# Design review: a minibinder for a Flavobacteriales DUF4259 protein

A tryptophan in a loop marked one edge of the site on this target, a DUF4259 domain-containing protein from a Flavobacteriales bacterium. Nearby lay acidic side chains and exposed leucines. Every structure and outcome here was computed, and no binding was measured.

Target sequence: MGAWGTGIFDDDTAYDVLLSLSLADPLEQIEEWFANVADVDHLEYTDGQCVLVSGAVIDAALNGTEYPCDDAETLAEVVTAVKHADPTRLRPVAVMHLERILGDSSELRELWEENEALFAEWEAGIEALIHRLR

Starting binder, 79 residues: QEELEEMERILSMPMSSPAIRERSKAAMKDAKRRALEELKSGGLSGSEKRRLRKALARILRRFRRRIREAERAEEEAQQ

On helix 2, binder K29 and K32 reached target E73 and T74, while L36 and L39 rested against target L23. On helix 3, binder L56 and L60 met target L19, and R61, R64, R65 and R68 faced target W4, D12, Y15, D16 and D70. Each candidate was built on the best design so far, called the working design.

## 1. R64H

R64H was predicted to destabilize the complex severely. Binder R64 had lain against target Y15, and with histidine there the binder could not be placed reliably. A shorter, mostly neutral side chain probably suited this aromatic ring and its acidic surroundings poorly.

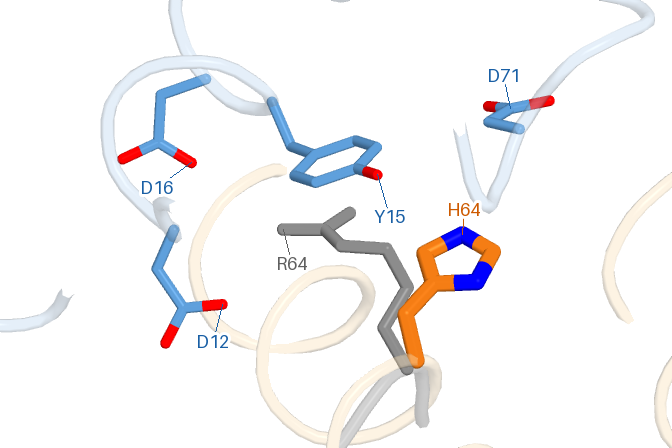
R64H overlaid on the earlier pose near target D12, Y15, D16 and D71, with the old side chain gray, the new one orange and target residues blue. Throughout, dashed lines are the polar contacts of just the one model drawn; the text counts only contacts that most of the models share.

## 2. S47G

S47G was neutral for predicted binding. Neither residue at this helix 3 position touched the target consistently, and serine stayed.

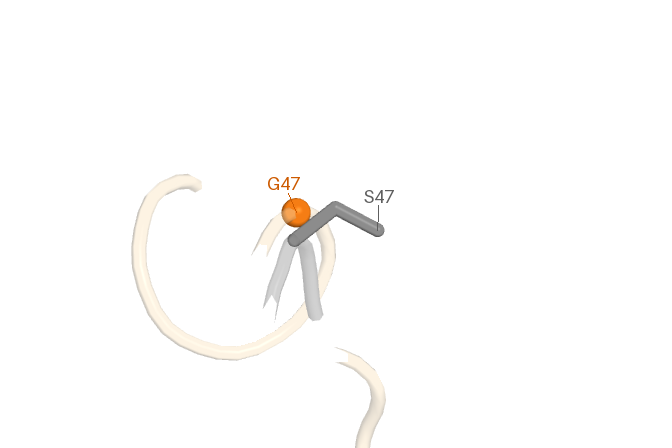
S47G, with no target residue close enough to draw.

## 3. L39F + R53H + R64E

The modelled binding of L39F + R53H + R64E was judged far worse. Binder L39 had contacted target L23, R53 had grazed target L19 and L23, and R64 had met target Y15. No dependable pose emerged. Glutamate may have been repelled by the acidic site, but the mutations could not be separated.

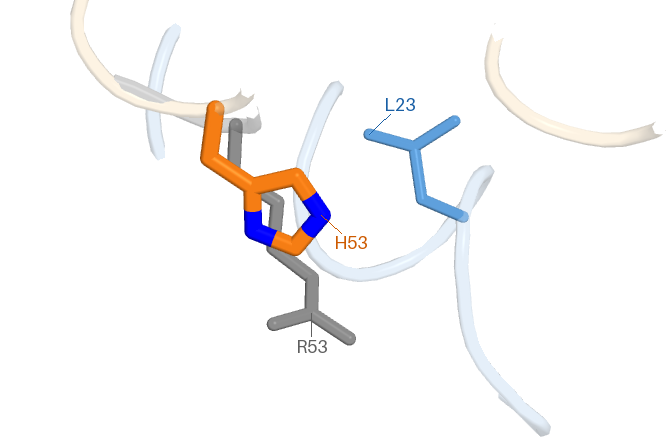
R53H overlaid on the earlier pose beside target L23.

## 4. K40R + G43L

I read K40R + G43L as a gain in predicted binding. Binder K40 had lacked a steady contact, whereas R40 hydrogen-bonded to the backbone of target S22, plausibly through its longer reach. Loop position 43 had no steady contact before or after. Binder R53 also gained a hydrogen bond to the backbone of target D16. Neither mutation was tested alone, and both entered the working design.

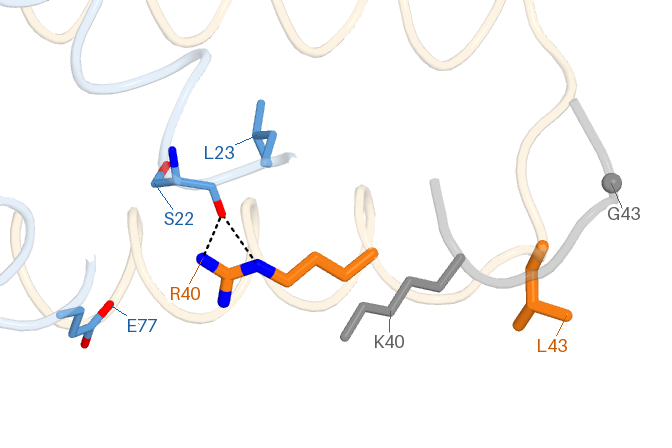
K40R + G43L, shown with target S22, L23 and E77.

## 5. K29Y + L56R

In the model, K29Y + L56R left the binder much worse at binding. It replaced the lysine salt-bridged to target E73 and put a charge where leucine had met target L19. Either change might explain why the pose became uncertain.

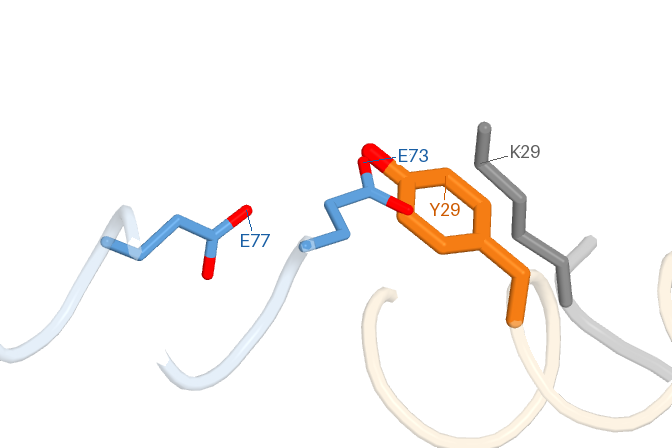
K29Y overlaid on the earlier pose near target E73 and E77.

## 6. R61Q

R61Q destabilized the predicted complex. Binder R61 had leaned on target D12 and formed a salt bridge with target D16. The binder adopted a different pose, with Q61 against target E73, suggesting that the positive charge had helped position helix 3.

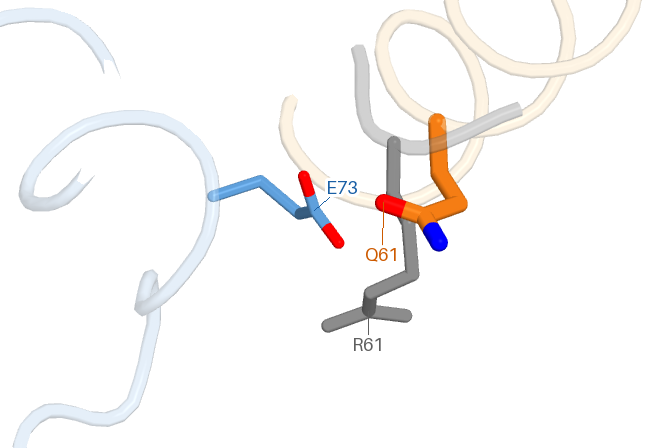
R61Q near target E73, with the old binder laid onto the new pose.

## 7. R40H + R53K + R64E

R40H + R53K + R64E was highly unfavorable for modelled binding. Binder R40 had bonded to the target S22 backbone. R53 had hydrogen-bonded to target S20 and the D16 backbone while touching L23, and R64 had engaged target D12 and Y15. With all these arginines replaced, no trustworthy pose remained, and the loss could not be assigned to any one.

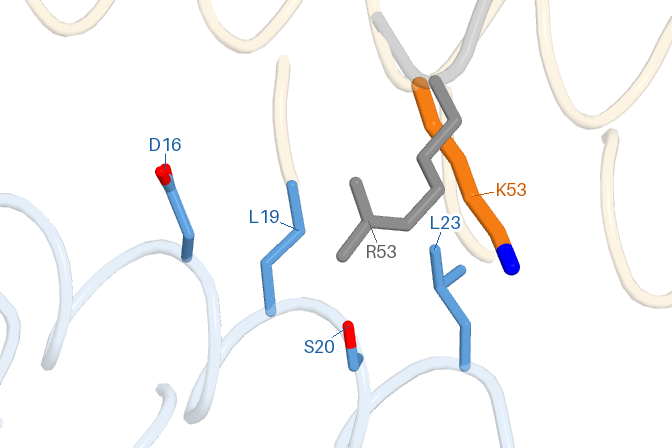
R53K overlaid on the earlier pose among target D16, L19, S20 and L23.

## 8. K29Q

Against the working design, the predicted binding of K29Q was judged better. The salt bridge to target E73 became a hydrogen bond, and binder R68 lost a salt bridge to target D12. These contacts did not explain the gain, though a neutral donor apparently sufficed here. Q29 was carried forward.

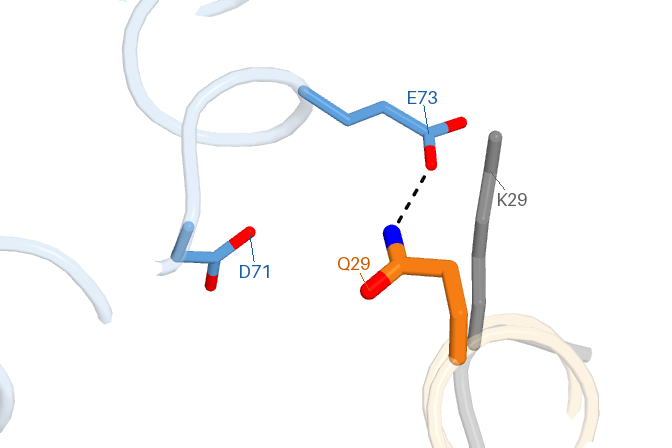
K29Q beside target D71 and E73.

## 9. L36M + R61M + R64K

To my eye, L36M + R61M + R64K was a large loss in predicted binding. Binder L36 had contacted target L23, R61 had paired with target D16, and R64 with target D12. The model could not settle on a pose. Keeping a charge at 64 did not save this combination, which also removed the charge at 61.

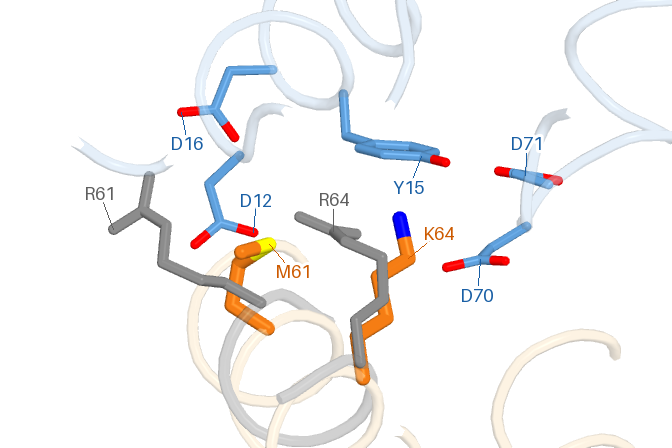
R61M + R64K overlaid on the earlier pose near target D12, Y15, D16, D70 and D71.

## 10. A57R + R65K

A57R + R65K appeared to leave the modelled binder far worse at binding. The small binder A57 had only brushed target D16 and L19, while R65 had formed a salt bridge with target D12. The new pose was unreliable. Crowding at 57 or a weaker pairing at 65 could have contributed.

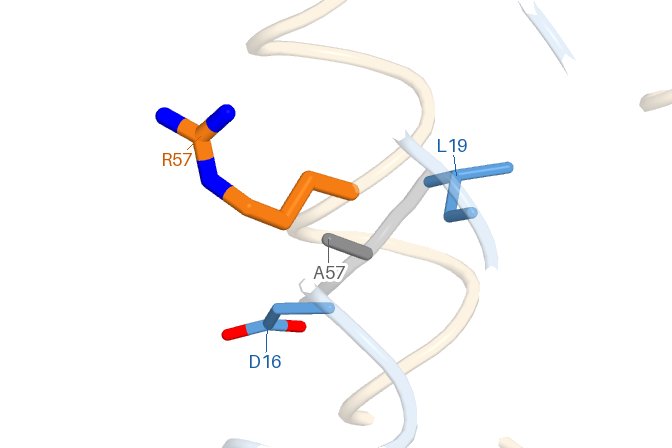
A57R beside target D16 and L19.

## 11. R68E

R68E was computed to destabilize the complex. Binder R68 had rested against target W4, whereas glutamate found no steady partner and the pose changed. Arginine can lie favorably along an aromatic ring, and a negative charge was probably unwelcome among the target's aspartates.

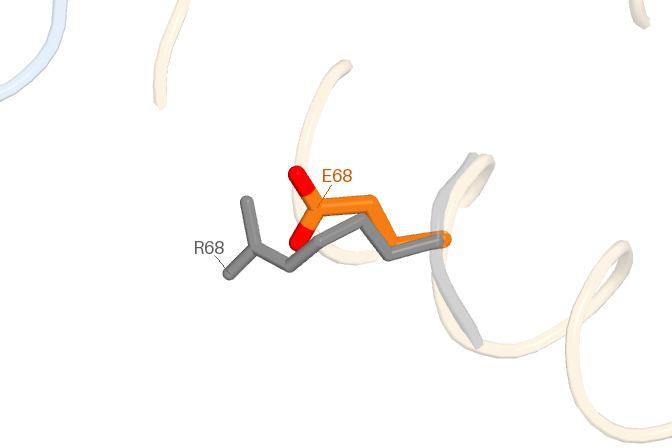
R68E with the old binder laid onto the new pose and no target residue close enough to draw.

## 12. I67V

I67V was neutral for computed binding. Neither isoleucine nor the smaller valine made lasting contact with the target from helix 3, and I67 remained.

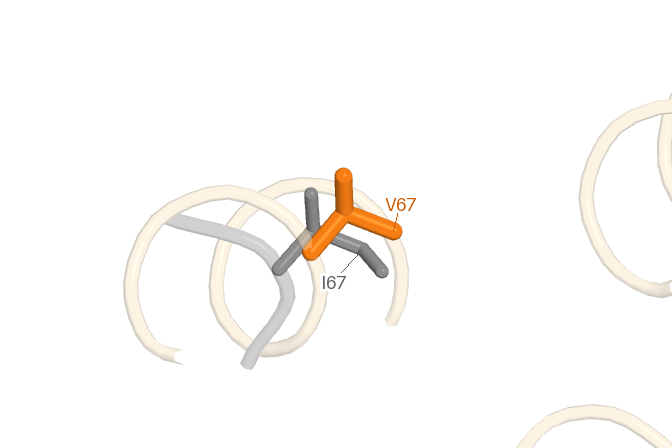
I67V, with no target residue within drawing range.

## 13. R64E + R68Y

Predicted binding for R64E + R68Y was rated far worse. Binder R64 had engaged target D12 and Y15, and R68 had touched target W4. No credible placement was found. Setting glutamate opposite an aspartate was a plausible cause, although the tyrosine's share was unknown.

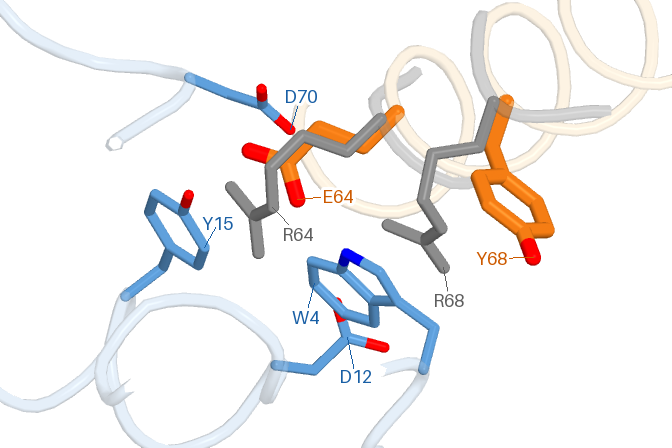
R64E + R68Y overlaid on the earlier pose near target W4, D12, Y15 and D70.

## 14. R53L

As I saw it, R53L was a major loss for modelled binding. Leucine kept the contact that arginine now made with target L19, and binder K32 and L60 gained contacts there too. However, binder Q29 and R33 lost their bonds to target E73, and R40 lost its bond to target S22. The extra nonpolar contact apparently did not compensate for these losses along helix 2.

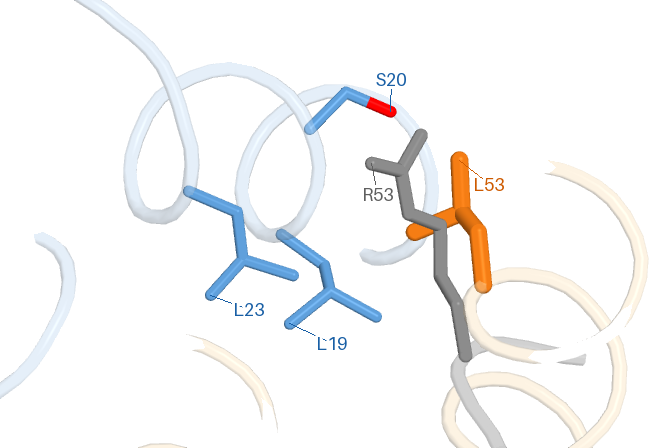
R53L among target L19, S20 and L23.

## 15. K32Y + R53G + R64Y

In this model, K32Y + R53G + R64Y made binding much worse. Binder K32 had formed a salt bridge with target D71 and a hydrogen bond with target T74. R53 had met target L19, and R64 target D12 and Y15. The pose became indeterminate, perhaps because so much positive charge was removed or because glycine loosened helix 3.

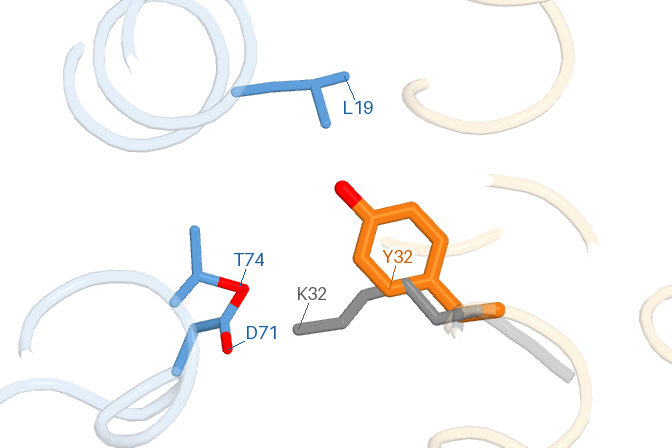
K32Y overlaid on the earlier pose near target L19, D71 and T74.

## 16. A57R

A57R strongly destabilized the modelled complex. Where alanine had skimmed target D16 and L19, arginine pressed against D16 without a salt bridge or hydrogen bond. Binder R53 lay one helical turn away, so the arginines may have crowded or repelled each other.

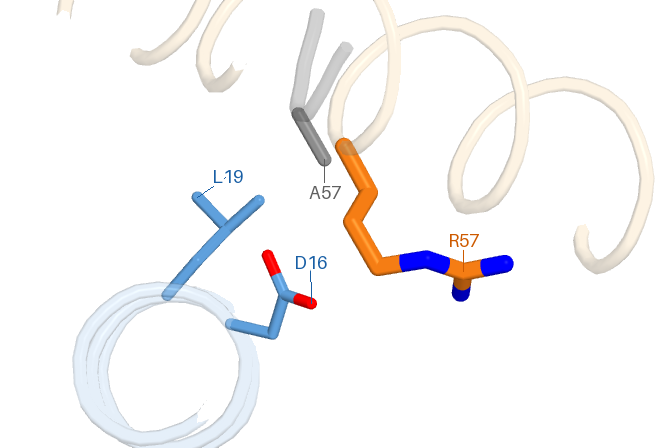
A57R next to target D16 and L19.

## 17. R53L + A57R + R65K

R53L + A57R + R65K was favorable for predicted binding and became the working design. Binder L53 maintained the contact with target L19, and binder L36 joined it. R57 now lay against target D16 and hydrogen-bonded to its backbone and to target S20. K65 gave up the salt bridge to target D12.

R53L and A57R had each fared far worse alone, as had A57R + R65K. Leucine at 53 may have made room for R57, which then supplied bonds like those R53 once made. Whether K65 helped was not isolated.

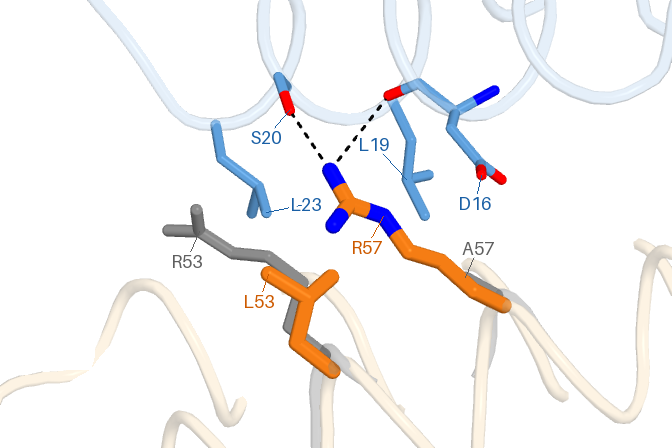
R53L + A57R among target D16, L19, S20 and L23.

## The final design and what the target wants

The best design carried K29Q + K40R + G43L + R53L + A57R + R65K. Its predicted binding was far better than that of the starting binder, and its interface was modelled with confidence.

Final sequence: QEELEEMERILSMPMSSPAIRERSKAAMQDAKRRALEELRSGLLSGSEKRRLLKALRRILRRFRKRIREAERAEEEAQQ

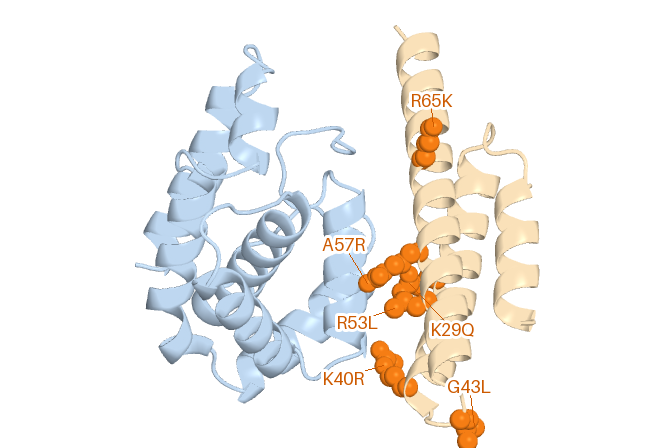
The final complex, with the target pale blue, the binder pale orange and side chains that differ from the start as orange spheres.

The predictions favored a nonpolar center flanked by positive and hydrogen-bonding side chains. Binder leucines 36, 39, 53 and 56 covered target L19 and L23. On helix 2, Q29 and R33 engaged target E73, K32 engaged target D71 and T74, and R40 reached the target S22 backbone.

On helix 3, the model preferred arginine at 61 for target D12 and D16, at 64 for target D12 and Y15, and at 68 for target W4. Every candidate that replaced R64 fared far worse, though only histidine was tested alone. The conservative changes at binder positions 47 and 67 made little difference.

The predictions argued against placing acidic residues opposite this site, removing the charge at 61, or introducing L53 or R57 alone. Those two were favored only together, in a design that also carried K65.